The target is a YdhG-like domain-containing protein from Armatimonadota, possibly a single domain of it. Its site combines strands and loops with exposed aromatic, aliphatic and polar side chains.

Target sequence: MRAEPAKTVDEYISQIQSEESRKALESLRIIIRSEIPEAQEVISYGIPTFKFYGMLVSFAAFKNHCSLFPGHTVAEFEKQLSGYKTSKGTIQFLPEDPLPESLVRAIVRRRSQENRQAYEAKNVKISPVEGNPQ

Starting nanobody (VHH): QVQLVETGGGSVQAGDSLTLSCAASERTDNIFSVGWYRQVPGKEREPVAALTLIDGDTNYADSVEGRFTISRDNAKNTMYLRMSSLKPEDTAVYYCAAARPGGGLGEIKYWGQGTQVTVSS

Predicted structure:
């Protein structure tokens, strides 16, 4: 009963057998897309990933939980995440106890701000290093 | 289809170190996690170490934490298990594994053929 690797987020979600997990991930997808409409939706490392001036967030369903992968911004939201299992770059939640919509939006907004700021910093510092350009 | 080949097994004495390698036959772009398992005859395979590729997070069995280190070389599609301070209890067949997401039904795993590690007292 082996599924083909998903090439799109639609395919990934369609392969989820648990209705609760499917609903939880589709809800995340809708929230993220509405917060950053210009983000690109792809598959990275086999899981749904949004990109916006770089990696924005990823998410996945597993046998007994779902996860959001917002990277190191997890540390900035420790208090709001006290009821969820977290690691350095991962937030775990049960599909029947999803992250609050306002929290997801805040995390995604923070990620987008970080990505934009990093992009702008590179473009503002175009001046040659070590004197004049060769 | 991913094929995994373990190397580096052998016989050593307690306290020695040994590094296992696991080479993948193909690109692993859809691989979510990689890891090592071990099996003693008559027992089920047990997890030893795992590495989640999207964030680099590692997880170890309690019995090996502090002694074993999992790592990966992306350029070579190769994963390693550095085992130090080996004990006779570490004697087992070691399997490398790679996993794709299975759409919420669990992971679809690919297994190597295994390599024997024998630790003499």
């Amino acid at each position: 009963m082996r599924a083909e690797p998903a090439k799109t987020v639609d395919e990934y979600i369609s392969q989820i057998q648990s209705e609760e997990s499917r609903k939880a991930l589709e809800s995340l997808r809708i929230i993220i897309r509405s917060e950053i409409p210009e983000a690109q939706e792809v598959i990275s490392y086999g899981i749904p990933t949004f990109k916006f001036y770089g990696m924005l967030v990823s998410f996945a369903a597993f046998k007994n939980h779902c996860s959001l992968f917002p990277g190191h911004t997890v540390a900035e939201f420790e208090k709001q995440l006290s009821g969820y299992k977290t690691s350095k770059g991962t937030i775990q939640f049960l599909p029947e106890d999803p992250l609050p919509e306002s929290l997801v939006r805040a995390i995604v907004r923070r990620r987008s701000q970080e990505n934009r700021q990093a992009y702008e910093a590179k473009n503002v510092k175009i001046s040659p290093v070590e004197g004049n350009p060769q | 289809q991913v094929q995994l080949v373990e190397t580096g097994g052998g016989s050593v004495q307690a306290g020695d170190s040994l590094t296992l390698s696991c080479a993948a036959s193909e690109r692993t772009d859809n691989i979510f996690s990689v890891g090592w398992y071990r099996q003693v005859p008559g027992k089920e395979r047990e997890p030893v170490a795992a590495l989640t590729l999207i964030d680099g997070d590692t997880n170890y069995a309690d019995s090996v934490e502090g002694r074993f280190t999992i790592s990966r070389d992306n350029a070579k599609n190769t994963m390693y298990l550095r085992m130090s301070s080996l004990k006779p209890e570490d004697t087992a067949v070691y399997y490398c594994a790679a996993a794709r997401p299975g759409g919420g039904l669990g992971e679809i795993k690919y297994w190597g053929q295994g390599t024997q590690v024998t630790v003499s007292s």

Numbering is sequential along each chain, not by an antibody scheme. None of these binders has been made or assayed; all structures and outcomes are computed.

Initially, binder Phe32 (CDR1) and Leu53 and Ile54 (CDR2) cover a hydrophobic patch of target Tyr45, Ile47, Phe62 and Phe69. Each candidate modifies the current lead, the best design so far, and only a new lead carries its mutations forward.

## Candidate 1

What does F32Y do in CDR1?

Prediction: It is expected to reduce affinity. Binder Phe32 rests against target Ile47, Phe62 and Phe69, whereas the tyrosine variant has no reliable pose. Burying a hydroxyl in this arrangement may be costly.

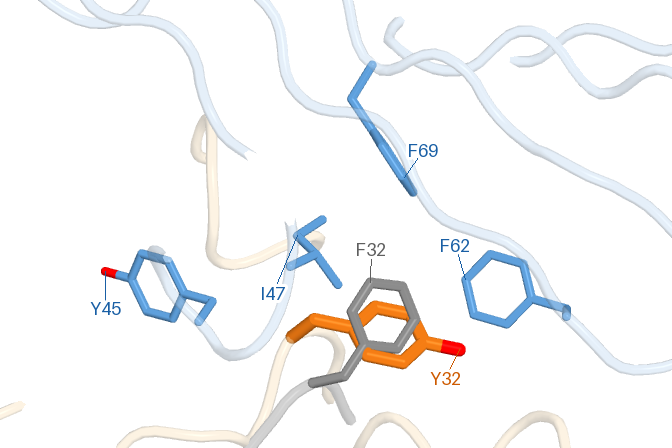
F32Y, with the old side chain gray, the new one orange, and target Tyr45, Ile47, Phe62 and Phe69 blue. In every panel, a dashed line is a polar contact in that particular model; the discussion ignores those that don't recur across predictions.

## Candidate 2

How does I54D/G104E fare?

Prediction: It is predicted to bind far worse. Binder Ile54 contacts target Tyr45, Ile47 and Phe69, while Gly104 in CDR3 only grazes the surface. No convincing pose remains. Charge on the hydrophobic patch is a plausible cause, though neither mutation is isolated.

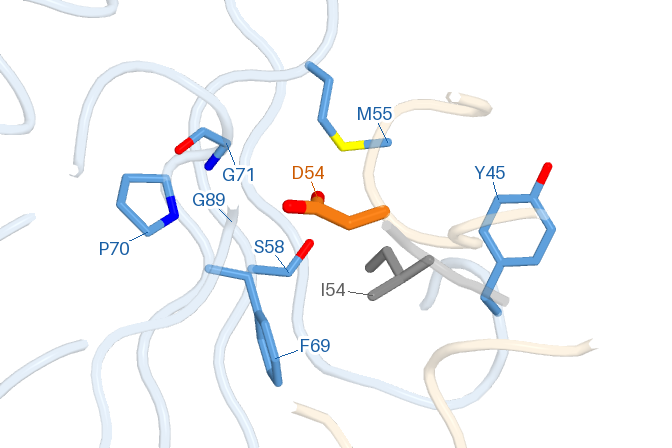
I54D beside target Tyr45, Met55 and Phe69.

## Candidate 3

Does T52L in CDR2 matter?

Prediction: Affinity is expected to stay about the same. Unlike threonine, binder Leu52 reaches target Phe69, but losses elsewhere, including binder Ile54 against target Ile47, may offset this.

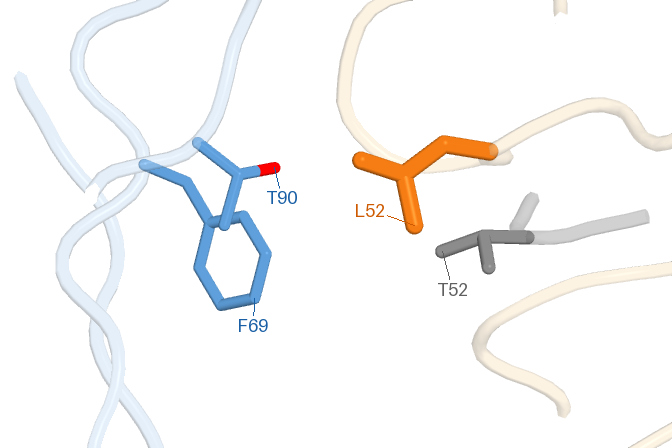
T52L beside target Phe69 and Thr90.

## Candidate 4

What follows from E107T in CDR3?

Prediction: The mutation is computed to be roughly neutral. Neither side chain holds a lasting target contact, which may explain the tolerance.

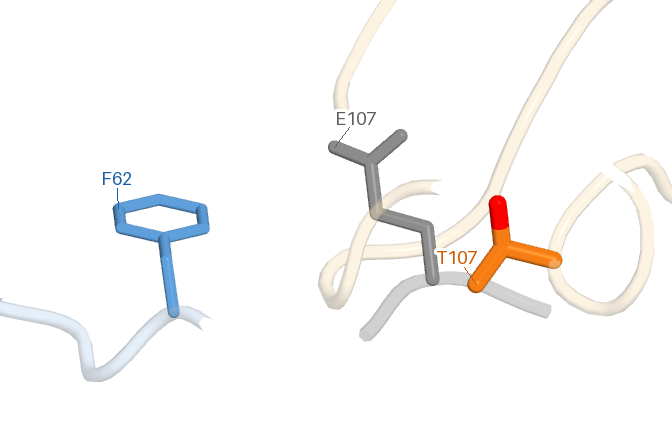
E107T near target Phe62.

## Candidate 5

What is the effect of F32Y/D57V/P101G?

Prediction: It is predicted to impair binding severely, with no dependable pose. Besides altering binder Phe32, it removes Asp57, which hydrogen-bonds to target Ser87, and Pro101, which lies on target Gly46 and Ile47. Glycine may loosen CDR3, but the effects cannot be separated.

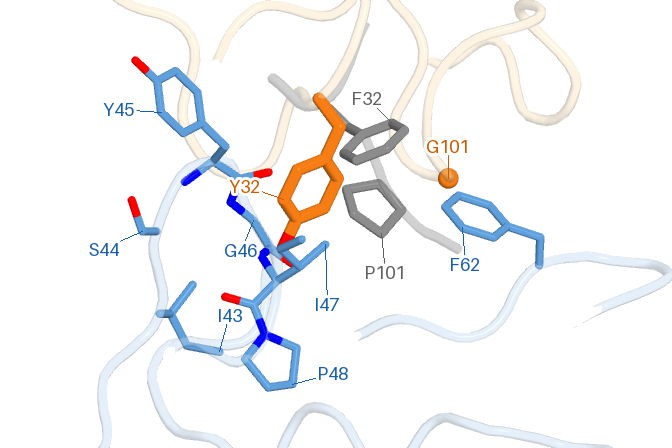
F32Y/P101G overlaid on the earlier pose, near target Gly46, Ile47 and Phe62.

## Candidate 6

How does D57V/G104S/L105T compare?

Prediction: It is predicted to bind better and becomes the current lead. In CDR2, Val57 trades aspartate's hydrogen bond to target Ser87 for packing against target Lys88 and Gly89. In CDR3, position 105 leaves target Gln17 for a backbone-to-backbone hydrogen bond with target Lys63, while binder Ser104 stays peripheral. The pose also shifts, so no single mutation earns the credit.

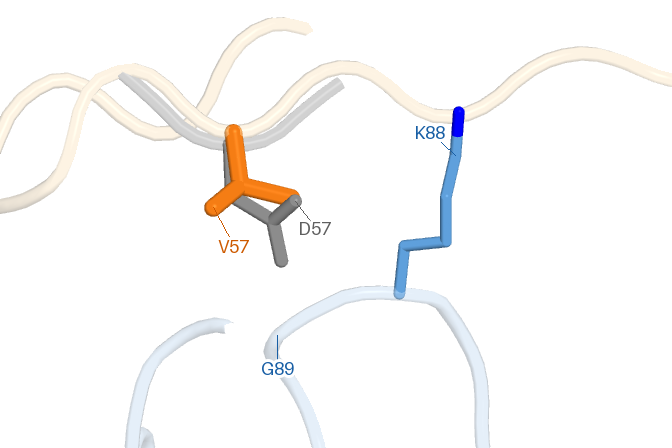
D57V beside target Lys88 and Gly89, with the old binder overlaid on the new pose.

## Candidate 7

What happens with N30L/F32T/P101S?

Prediction: By the model, it is much less likely to bind. Binder Asn30 meets target Pro5, binder Phe32 covers the hydrophobic patch, and binder Pro101 meets target Tyr12 and Gly46. The variant cannot be placed reliably, perhaps because threonine and serine offer too little nonpolar surface.

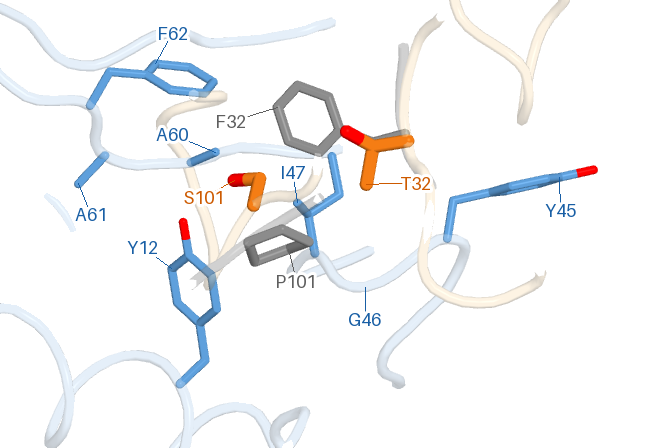
F32T/P101S overlaid on the earlier pose, near target Tyr12, Tyr45, Ile47 and Phe62.

## Candidate 8

Does T105Q alter binding?

Prediction: It is predicted to bind about equally well. Binder Thr105 contacts target Lys63 and bonds to its backbone, whereas Gln105 only brushes it. That interaction appears dispensable.

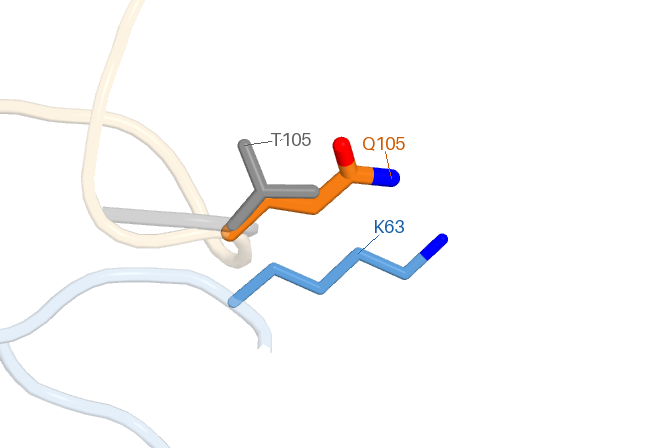
T105Q beside target Lys63.

## Candidate 9

What does N30L/G103R do?

Prediction: The pair is computed to be unfavorable. Binder Leu30 keeps asparagine's contact with target Pro5, and binder Arg103 newly reaches target Ala3. These contacts do not explain the decline.

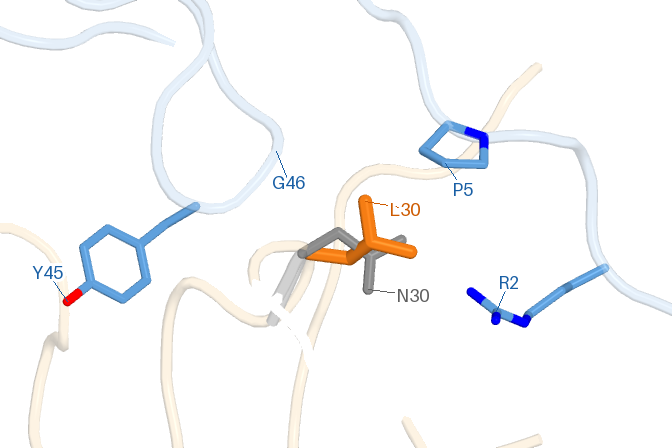
N30L near target Arg2, Pro5 and Tyr45.

## Candidate 10

How does I31V/D55E/G106D fare?

Prediction: It is expected to reduce affinity sharply. The original residues, one in each CDR, only skim target residues such as Tyr45, Met55 and Phe62, yet no credible pose survives. Such light contacts leave the cause unclear.

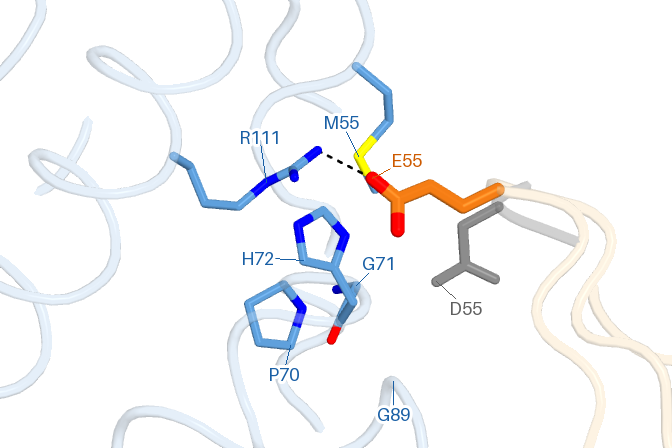
D55E near target Met55, Gly71 and His72.

## Candidate 11

What about G106D alone?

Prediction: It is predicted to impair binding. Binder Gly106 grazes target Ala61 and Phe62, while aspartate finds no stable partner. Elsewhere, binder Asn59 loses its hydrogen bond to the target Lys88 backbone, and binder Arg100 approaches target Arg2, possibly adding repulsion.

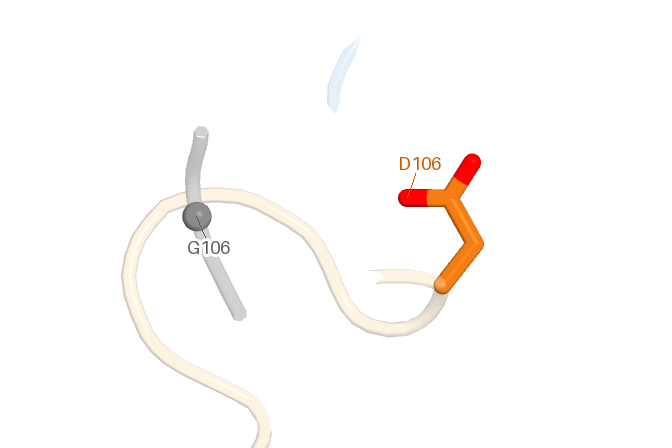
G106D, with the old binder overlaid on the new pose and no target residue close enough to draw.

## Candidate 12

How does G102L in CDR3 compare?

Prediction: It is less likely to bind, by the model. Leucine reaches target Tyr12 where glycine has no lasting contact, but binder Thr52 leaves target Phe69 and binder Val57 leaves target Gly89. The bulk may displace CDR2.

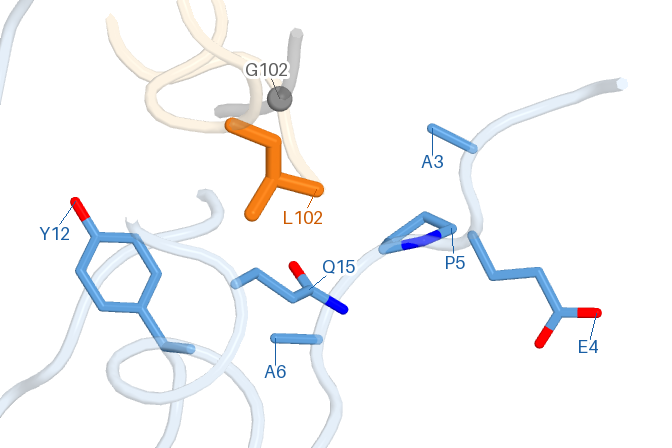
G102L near target Pro5, Tyr12 and Gln15.

## Candidate 13

What is the effect of T52L/G106D?

Prediction: The pair is expected to enhance affinity, giving a new lead. Binder Leu52 spans target Phe69 and Gly89, where threonine meets only Phe69, and binder Asp106 just brushes target Lys63. Since G106D alone is computed to be unfavorable, leucine's longer nonpolar reach probably helps in this pose. Whether aspartate contributes is unknown.

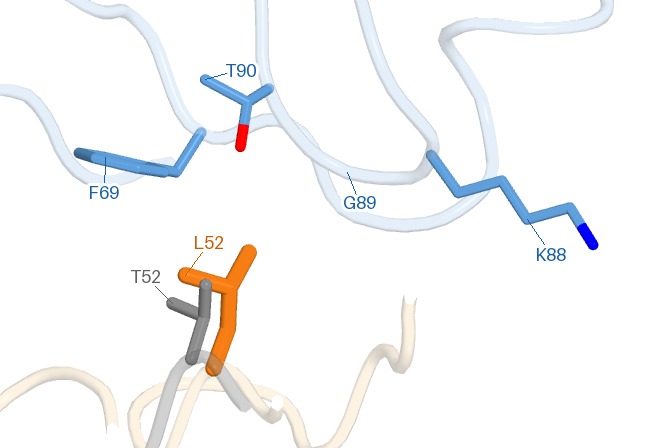
T52L beside target Phe69, Lys88 and Gly89.

## Candidate 14

What happens with F32W/L52M/I54L?

Prediction: It is computed to be strongly unfavorable. Together, binder Phe32, Leu52 and Ile54 cover target Tyr45, Met55, Phe62 and Phe69. Their replacements are also hydrophobic but yield no trustworthy pose, suggesting that shape matters.

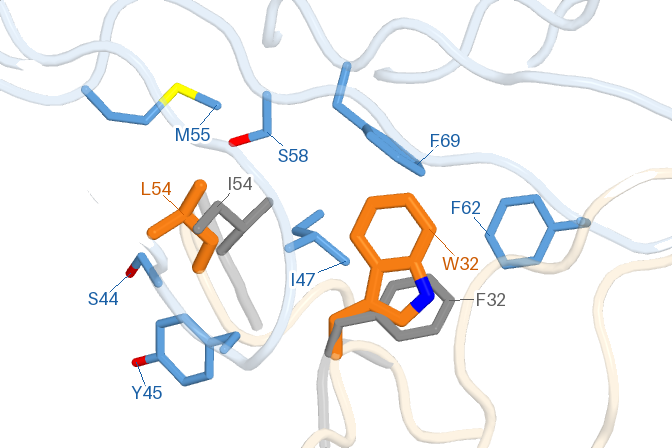
F32W/I54L overlaid on the earlier pose, near target Tyr45, Met55, Phe62 and Phe69.

## Candidate 15

Does L52I/E107D alter binding?

Prediction: It is predicted to bind worse. Binder Asp107 retains glutamate's contact with target Phe62, but binder Ile52 loses target Phe69 and Gly89. Branching nearer the backbone may fit poorly, although that mutation is not isolated.

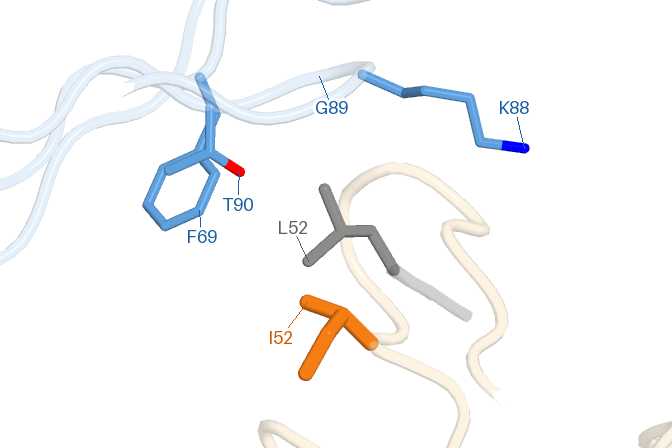
L52I near target Phe69 and Gly89.

## Candidate 16

What does F32Y do in the current lead?

Prediction: It is predicted to improve binding and is carried forward. Binder Tyr32 keeps target Phe62 but gives up target Tyr45 and Phe69, while binder Val57 gains target His72. The contacts do not fully explain the reversal from candidate 1; the shifted pose may accommodate the hydroxyl.

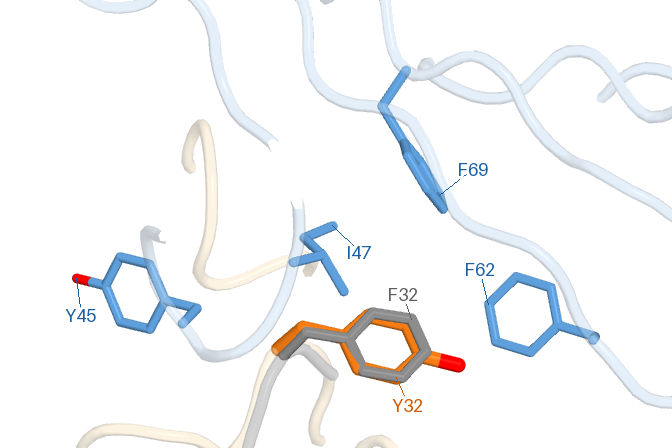
F32Y near target Tyr45, Ile47, Phe62 and Phe69.

## Candidate 17

How does L53I/R100K fare?

Prediction: It is predicted to bind far worse, without a reliable pose. Binder Leu53 leans on target Tyr45, while binder Arg100 has no persistent partner. Disturbed packing is plausible, but an indirect effect of lysine is also possible.

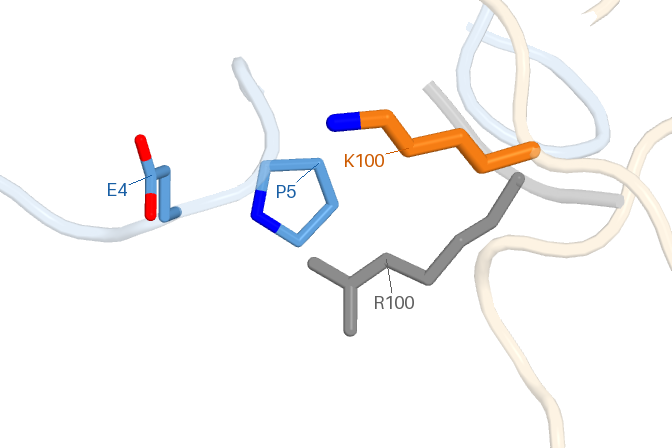
R100K overlaid on the earlier pose, near target Glu4 and Pro5.

## Candidate 18

What follows from I31V/T105Y?

Prediction: Little change in affinity is expected. Binder Val31 skims target Tyr45, as isoleucine does. Binder Tyr105 keeps the backbone bond to target Lys63, touches target Arg2 and hydrogen-bonds to target Gln17, showing that added contacts need not help.

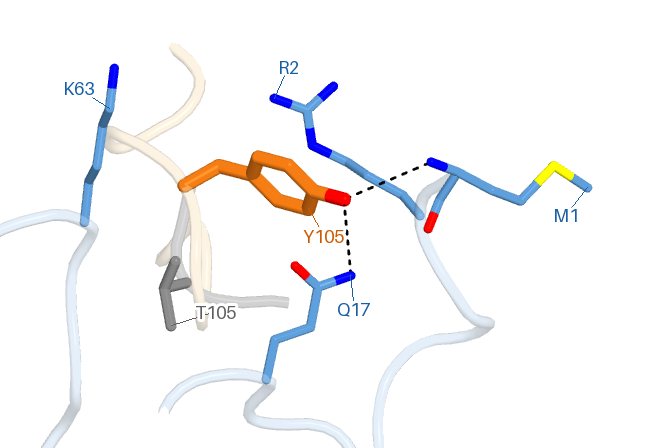
T105Y near target Arg2, Gln17 and Lys63, with the old binder overlaid on the new pose.

## What the predictions favor

Candidate 16 is the best design, carrying F32Y/T52L/D57V/G104S/L105T/G106D. It is predicted to bind far better than the start, with moderate confidence in its modelled interface.

Final sequence: QVQLVETGGGSVQAGDSLTLSCAASERTDNIYSVGWYRQVPGKEREPVAALLLIDGVTNYADSVEGRFTISRDNAKNTMYLRMSSLKPEDTAVYYCAAARPGGSTDEIKYWGQGTQVTVSS

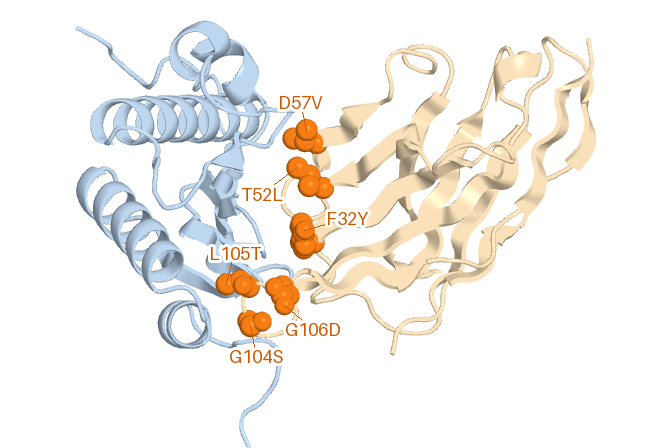
The final complex, with the target pale blue, the binder pale orange and side chains that differ from the start as orange spheres.

The predictions favor a closely fitted hydrophobic CDR2: binder Leu52 against target Phe69 and Gly89, binder Leu53 and Ile54 around target Tyr45, and binder Val57 against target Gly71, His72, Lys88 and Gly89. Binder position 32 suits a single aromatic ring on target Phe62, with tyrosine preferred only in the later lead, and binder Pro101 covers target Gly46 and Ile47.

Polar contacts complete the modelled interface. Binder Asp55 and Asn59 hydrogen-bond to the backbones of target Gly71 and Lys88, respectively, and framework Glu65 forms a salt bridge with that lysine. Binder position 105 accepts threonine, glutamine or tyrosine.

The predictions disfavor leucine at binder position 102, and combinations that put charge at 54, shrink 32 and 101, or reshape the packed side chains at 52 to 54. They also favor judging each mutation in context, since the same substitution can impair one lead and improve another.